User: The target is a bacterial recombinase family protein.
Target sequence: MKKVAIYARVSTTDKEQDLDTQLIPLQEYVKSRGWEVFRVYSDKVSGATEKRQELSELMEGAYKRLFDIVLVYRFDRFARSTKHLIASLEEFSSLGIDFISYNENIDTSTPIGKAMFTIISAFAELERSII
Starting antibody Fv, heavy (HC) and light (LC) chains each numbered sequentially: VH: EVQLVESGGGLVQPGGSLRLSCAASGFTDDDLDIHWVRQAPGKGLEWVAYINEEYDYTSYADSVKGRFTISADTSKNTAYLQMNSLRAEDTAVYYCARNTGGFEHYFDYWGQGTLVTVSS VL: DIQMTQSPSSLSASVGDRVTITCRASQSIENALAWYQQKPGKAPKLLIYSANTLQSGVPSRFSGSRSGTDFTLTISSLQPEDFATYYCQQYYSLPLTFGQGTKVEIK

The predicted pose of the binder on its target:
């Protein structure tokens, strides 16, 4: 049975309802696939310097190999930039962890999802070399 | 030239504190992900701590958890190991190390090491 | 935590001998194993990663292999500069752990 780490992030100025907007569909997504929620990691951060404690705890679990999938509502809830997202996906792949972004319909556990990230990474690298 | 250079080692009494520094230079990536590994005199290697600021992540070996704090200053390309409540068994050469060929946690670059001696 | 049991703790051999050093992991670590060489007063030097991949600049007399949870470092023909202590390290999961080391001495 696949174990899923769910990650969600909102600002401290957001309503509590905004966190549920992310979590309810993700928990239904896990249930519909017969997977198990290992843990829900959520951060409610304000200001640019506030530490994302639950992201740190998610990475602790990843490095200890406690779950098989990271699931987010949108990838910008996880990564600060496209560069950081690509780096994280490569790291998760080395740990045997699939990444799924619900809203973008991206799933690195599938050949198409992997191919999409390979293509995106190549375009990002090409853009850097042209500059 | 690609380098890791440790500093800050010395002699300290039990219960005392030291701060080690690991200055990184010549790396082409913008990441400052550093491990500390120590070696007691005549003994083997022991992993101590890891920092990755992209995830706001730190981790520690059980033997030092609660006493040691790893941090970084990306503007100086330097990682730090704050060691508090030092014990005789913390006596070791402390190395900083990283992997620059990928995301895996084996170490292709090591500093020269800095000696910490905890003795009355 | 994953324990790495390294053997032997020391060995003596002559120049030209074939030397083997073994590490056993307490659980599966796939191919996430590295080998290091350390000379007195120096930092460790990476020899092998991914169980059997030679680091750039390492002589081809060094090789690594895996059988299940057993890993072997082989020096096919020992040279005088290979006098050192050797360590294995798993990087499958945190905490990272090392074998206790093998000191290779020349007869």
């Amino acid at each position: 049975m696949k174990k899923v780490a769910i990650y969600a992030r909102v600002s401290t100025t957001d309503k509590e309802q905004d966190l549920d907007t992310q979590l309810i569909p993700l928990q239904e997504y896990v249930k519909s696939r017969g997977w198990e929620v290992f843990r829900v990691y959520s951060d409610k951060v304000s200001g640019a310097t506030e530490k994302r404690q639950e992201l740190s705890e998610l990475m602790e679990g990843a490095y200890k190999r406690l779950f098989d999938i990271v699931l987010v509502y949108r990838f910008d809830r996880f990564a600060r930039s496209t560069k950081h997202l690509i780096a994280s996906l490569e790291e998760f792949s080395s740990l045997g962890i699939d990444f799924i972004s619900y809203n973008e319909n991206i799933d690195t556990s599938t050949p198409i999802g992997k191919a999409m990230f390979t293509i995106i990474s190549a375009f990002a690298e090409l853009e850097r070399s042209i500059i | 030239e690609v380098q890791l250079v440790e500093s800050g080692g010395g002699l300290v009494q039990p219960g005392g504190s030291l701060r080690l520094s690991c200055a990184a230079s010549g790396f082409t990536d913008d990441d400052l992900d550093i491990h500390w590994v120590r070696q007691a005199p005549g003994k083997g290697l022991e992993w101590v701590a890891y920092i990755n600021e992209e995830y706001d992540y730190t981790s520690y070996a059980d033997s030092v958890k609660g006493r040691f704090t790893i941090s970084a200053d990306t503007s100086k390309n330097t990682a730090y190991l704050q060691m508090n409540s030092l014990r005789a068994e913390d006596t070791a050469v402390y190395y900083c190390a990283r992997n620059t060929g990928g995301f895996e946690h084996y170490f292709d670059y090591w500093g020269q090491g800095t000696l910490v001696t905890v003795s009355s | 935590d994953i324990q790495m049991t390294q053997s032997p703790s020391s060995l003596s051999a002559s120049v030209g001998d074939r030397v083997t050093i073994t590490c056993r992991a307490s659980q599966s670590i796939e191919n996430a194993l590295a080998w290091y060489q350390q000379k007195p007063g120096k930092a460790p030097k990476l020899l092998i990663y991914s169980a059997n991949t030679l680091q750039s600049g390492v002589p081809s007399r060094f090789s690594g292999s895996r059988s299940g949870t057993d890993f072997t470092l082989t020096i096919s023909s020992l040279q005088p500069e290979d006098f050192a202590t050797y360590y294995c390290q798993q990087y499958y999961s945190l905490p990272l752990t090392f074998g206790q080391g093998t000191k290779v001495e020349i007869k």

Reply: All structures and binding effects here are computed predictions, not measurements.

User: What is the impact of HC Y50W, D56N and F103L with LC L94K on binding strength?

Reply: Predicted binding strength drops sharply, and no reliable pose emerges. In the starting design, HC Y50 and LC L94 rest against target Y63, HC D56 forms salt bridges with target R52 and R80, and HC F103 lies on target A87, E90 and E91. Lost charge pairing or disturbed packing could be responsible, but the four mutations cannot be separated.

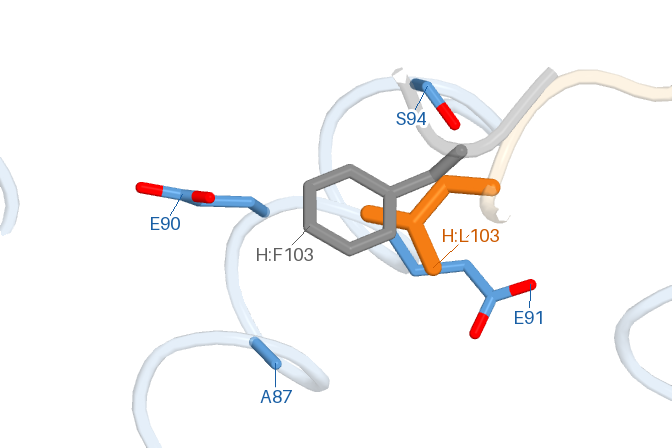
HC F103L overlaid on the earlier pose near target A87, E90 and E91, with the old side chain gray, the new one orange and target residues blue. Only one of the repeated predictions is pictured each time, with dashes for its possible hydrogen bonds; the text follows the consensus of the predictions, so the two can differ.

User: Is HC H105R with LC Y92F, S93N and L94S likely to strengthen binding?

Reply: No, it is predicted to weaken it greatly, leaving the pose uncertain. HC H105 and LC L94 normally contact target Y63, while LC S93 and Y92 meet target K64 and R65. Putting arginine near this basic stretch while removing leucine's hydrophobic surface may spoil the fit.

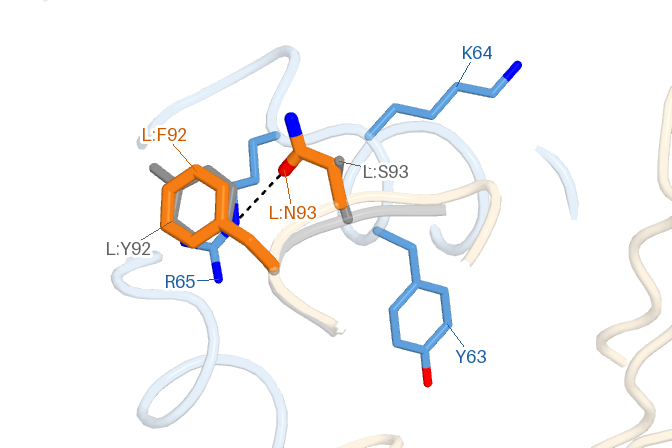
LC Y92F and S93N beside target Y63, K64 and R65.

User: Describe the change in predicted affinity from HC D56F, Y57K and F103V with LC E30K.

Reply: Predicted affinity falls steeply, with no dependable pose. HC D56 gives up the charge that pairs with target arginines, HC Y57 loses the ring covering target S56, M59, E60 and Y63, and HC F103 shrinks. LC E30 only grazes target R65, though lysine there might be repelled. Any of these could contribute.

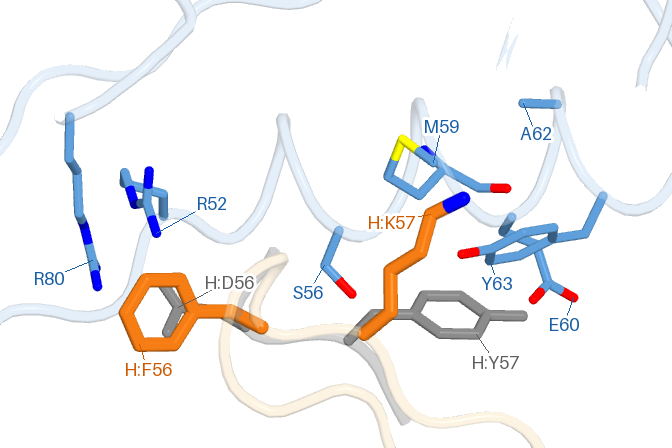
HC Y57K and D56F overlaid on the earlier pose near target R52, M59, E60, Y63 and R80.

User: Verdict on HC F103R?

Reply: Beneficial in the prediction, so this becomes the best design so far. In HC CDR3, phenylalanine lies against target A87, E90 and E91; arginine keeps the A87 and E91 contacts. Its long chain can still pack, and its positive tip plausibly suits the two glutamates, although no salt bridge appears in this model.

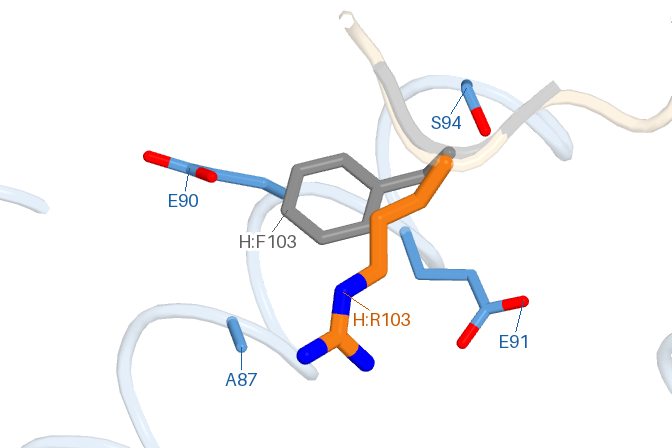
HC F103R beside target A87, E90, E91 and S94.

User: Does HC E54Q, Y55S and Y57F with LC S93G outperform the best design so far?

Reply: No, it is predicted to underperform badly and has no settled pose. HC Y55 normally packs against target M59, S88 and E91, hydrogen bonding to the latter two, and serine cannot fill that space. HC Y57 loses its hydroxyl, LC S93 loses its side chain beside target K64, and HC E54 loses its charge near target R52. Their individual effects are unresolved.

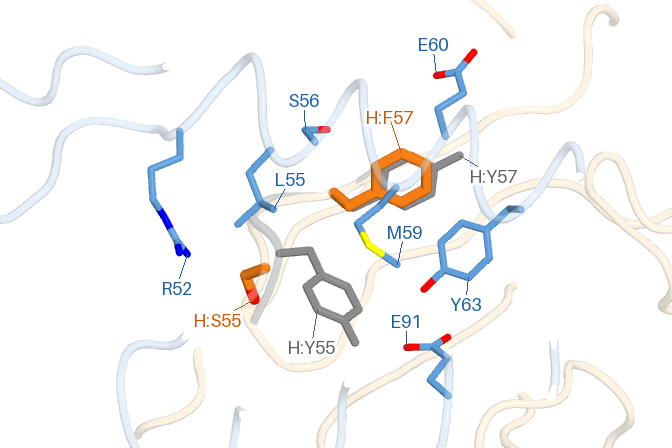
HC Y57F and Y55S overlaid on the earlier pose near target M59, E60, Y63 and E91.

User: HC Y57K alone would impair recognition of the target. True?

Reply: True, predicted recognition is severely impaired, and no convincing pose remains. This CDR2 tyrosine spans S56, M59, E60 and Y63 on a target helix. Lysine could in principle pair with E60, but a thin, flexible chain apparently cannot replace the broad ring.

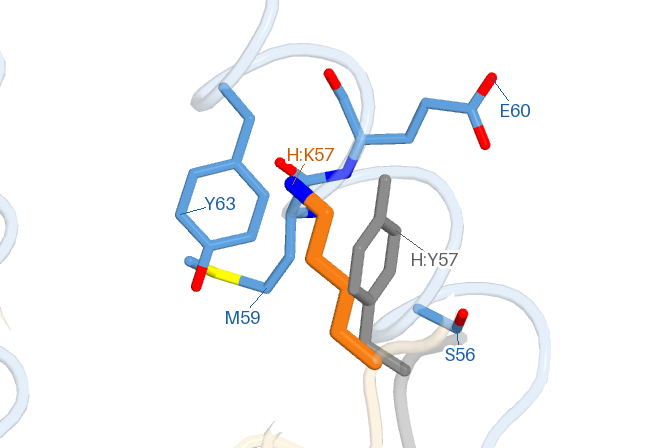
HC Y57K overlaid on the earlier pose beside target S56, M59, E60 and Y63.

User: How does HC D30T with LC Y92L affect binding strength?

Reply: Predicted binding strength decreases greatly, and the pose becomes unreliable. Threonine cannot reproduce HC D30's salt bridge with target K83. LC Y92 hydrogen bonds to target R65 through its backbone and also packs against it, which leucine may do less well. Either change could account for the result.

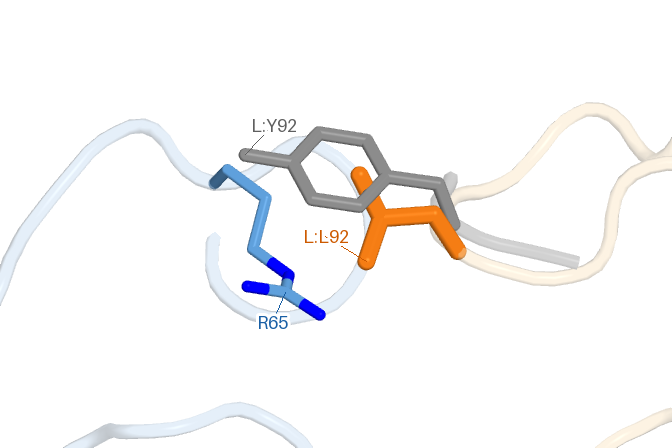
LC Y92L beside target R65.

User: Is HC D31N with D33R likely to strengthen binding?

Reply: Yes, the prediction improves, and both join HC F103R in the best design so far. HC D31 only brushes target H84, and neither new CDR1 residue holds a steady contact. Elsewhere, HC N52 gains a hydrogen bond to target Y63 and HC Y55 reaches target L55, while hydrogen bonds to target R52 and E91 disappear. These contacts do not clearly explain the gain, though less negative charge may suit the target's acidic patch.

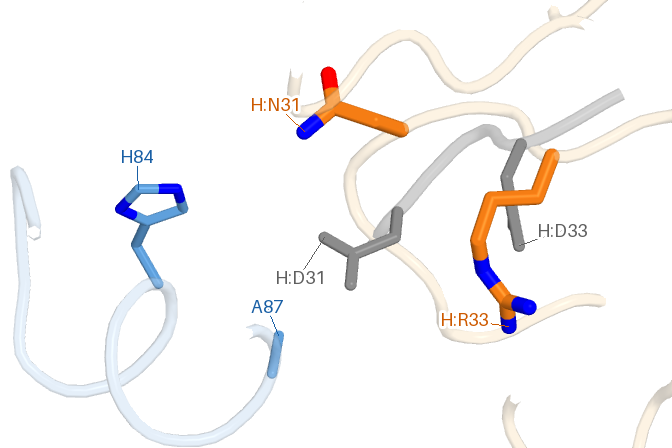
HC D31N and D33R with target H84 and A87.

User: What happens to predicted affinity with HC Y55F and G102R plus LC A32L and S93A?

Reply: Predicted affinity rises, and all four carry forward into the best design so far. HC F55 gives up tyrosine's hydrogen bond to target S88 and its L55 contact, but adds H84 and A87 while keeping M59, S88 and E91. This suggests that the ring matters more than the hydroxyl.

LC A93 still meets target K64, LC L32 grazes target R65, and HC R102 has no steady partner. HC D56 regains its salt bridge with target R80, while a few other contacts fade, including HC N52's hydrogen bond. No single mutation can take the credit.

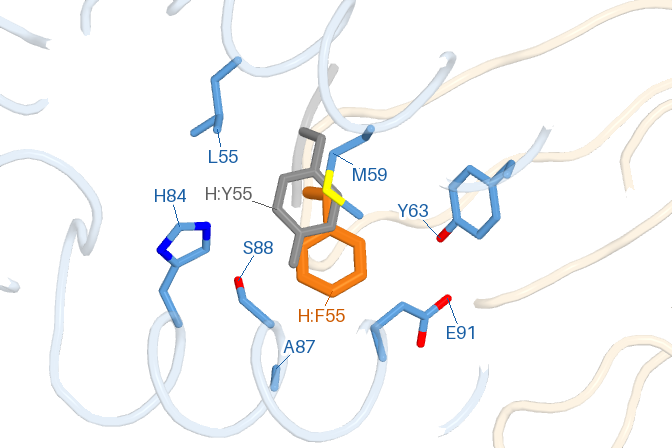
HC Y55F among target M59, H84, A87, S88 and E91.

User: Verdict on HC N31I with LC Y92G?

Reply: Strongly detrimental, by prediction. LC G92 keeps the backbone hydrogen bond to target R65 but loses tyrosine's packing, and neighboring LC A93 slips off target K64. HC I31 loses a faint contact with target K83, and HC F55 leaves target A87. New contacts with target H84 and S56 do not compensate. The missing ring is a plausible cause, though it is not changed alone.

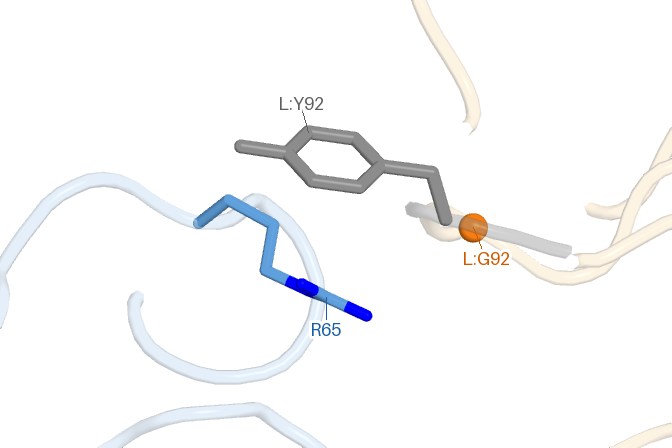
LC Y92G beside target R65.

User: Does HC F55N and R103N with LC Y91E and A93E beat the best design so far?

Reply: No, it is expected to fare far worse, with no trustworthy pose. In the best design so far, HC R103 forms salt bridges with target E90 and E91, which neutral asparagine cannot make. HC F55's broad packing surface also goes. LC Y91 has no steady target contact, and any attraction between LC E93 and target K64 appears insufficient to rescue the variant.

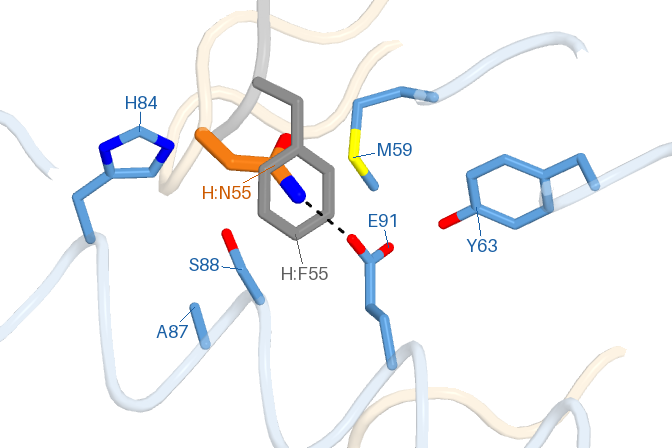
HC F55N among target M59, H84, A87, S88 and E91.

User: HC Y50K, Y57F and E104R with LC Y92V would impair recognition. True?

Reply: True, predicted recognition suffers heavily, and the pose is undetermined. The rings of HC Y50, against target Y63, and LC Y92, against target R65, both disappear. HC F57 keeps a ring but cannot make tyrosine's hydrogen bond to target E60. HC E104 has no steady contact to lose. The combined loss at three contact sites may be too much.

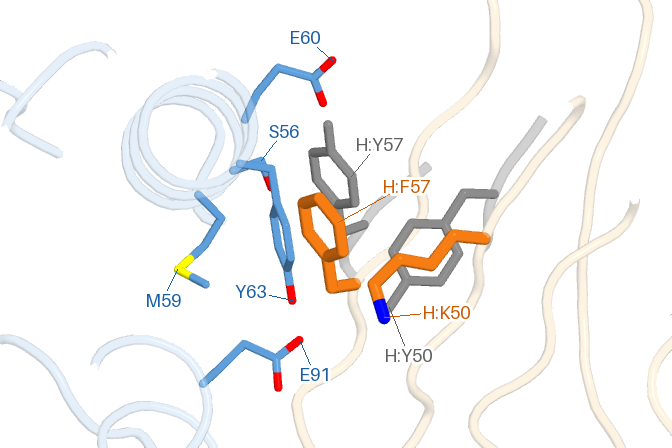
HC Y57F and Y50K near target M59, E60, Y63 and E91.

User: What is the impact of HC N52V on binding strength?

Reply: Predicted binding strength is essentially unaffected, so the mutation is not kept. Asparagine only skims target Y63 and E91, and valine skims Y63, which may explain the tolerance. Salt bridges appear from HC R33 to target E91 and from HC D56 to target K51, without a net benefit.

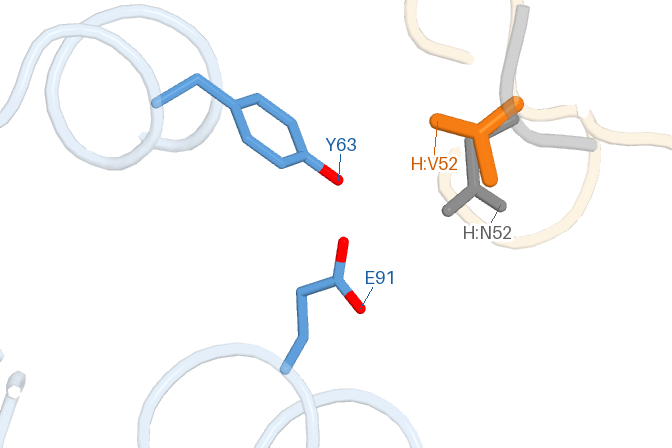
HC N52V near target Y63 and E91.

User: Is HC Y57R with LC L94I likely to strengthen binding?

Reply: No, it is predicted to weaken it drastically, and no firm pose is found. Arginine replaces the ring lying on target M59, E60 and Y63, echoing the lysine result. Isoleucine's branching might also disturb LC L94's packing and backbone hydrogen bond with target Y63, so the arginine is only the likelier cause.

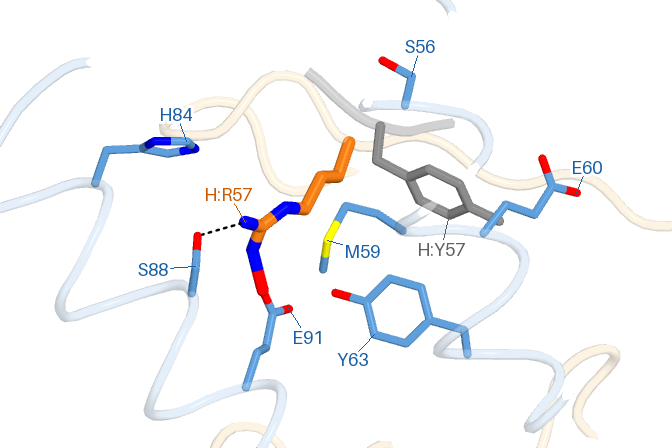
HC Y57R near target S56, M59, E60 and Y63.

User: Describe the change in predicted affinity from HC F55T, D56G and R103P with LC L94G.

Reply: Predicted affinity holds roughly steady, and the best design so far stays. HC T55 retains target H84, A87 and S88 but loses M59 and E91. HC G56 loses the salt bridge to target R80, and HC P103 trades its salt bridges for packing on target E90 and S94. LC G94 keeps only the backbone hydrogen bond to target Y63.

Meanwhile, HC W47 meets target Y63, and HC Y50 shifts from Y63 to hydrogen bond with target E91. This rearrangement may compensate, though the contacts do not fully explain why so much loss is tolerated.

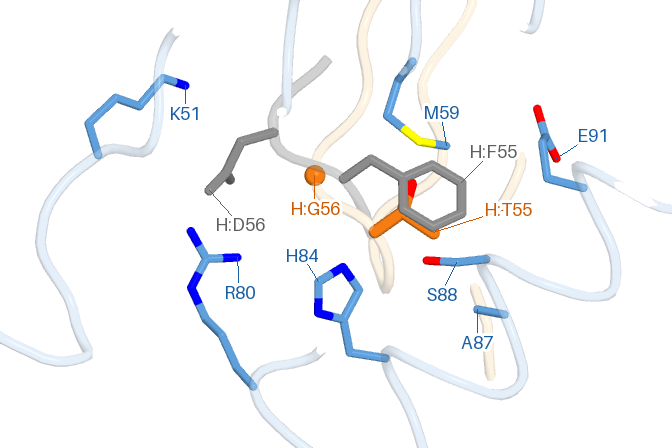
HC F55T and D56G near target M59, R80, H84, A87 and S88.

User: Which design is best overall?

Reply: The one carrying HC D31N, D33R, Y55F, G102R and F103R with LC A32L and S93A. It is predicted to bind far better than the start, with a confidently modelled interface.
Its sequence: VH: EVQLVESGGGLVQPGGSLRLSCAASGFTDDNLRIHWVRQAPGKGLEWVAYINEEFDYTSYADSVKGRFTISADTSKNTAYLQMNSLRAEDTAVYYCARNTGRREHYFDYWGQGTLVTVSS VL: DIQMTQSPSSLSASVGDRVTITCRASQSIENLLAWYQQKPGKAPKLLIYSANTLQSGVPSRFSGSRSGTDFTLTISSLQPEDFATYYCQQYYALPLTFGQGTKVEIK

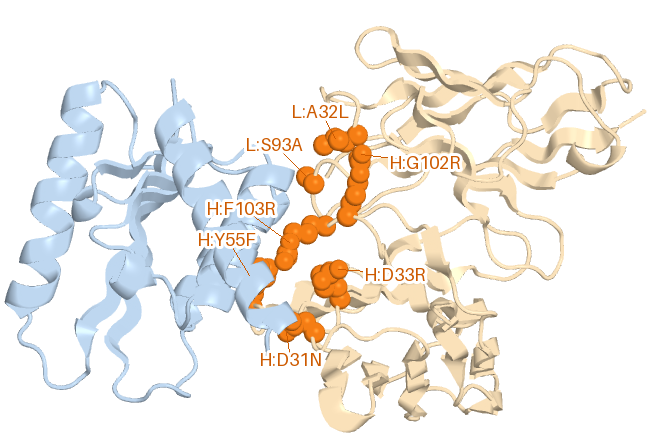
The final complex, with the target pale blue, the binder pale orange and side chains differing from the start as orange spheres.

User: What does this target want from a binder?

Reply: The predictions favor tyrosine at HC 57, covering target M59, E60 and Y63, and tyrosine at LC 92 against target R65, although the latter is never mutated alone. HC Y50, HC H105 and LC L94 surround target Y63, with LC 94 also supplying a backbone hydrogen bond, and a small residue at LC 93 fits beside target K64.

Along the other target helix, they favor arginine at HC 103 facing E90 and E91, and phenylalanine at HC 55 against H84, A87 and S88. Aspartates at HC 30 and 56 complement target K83 and R80. The side chains at HC 55, 56 and 103 and LC 94 can be replaced together at little predicted cost, so none appears indispensable.

The predictions argue most clearly against a long basic side chain at HC 57, and more tentatively against removing its hydroxyl or the ring at LC 92.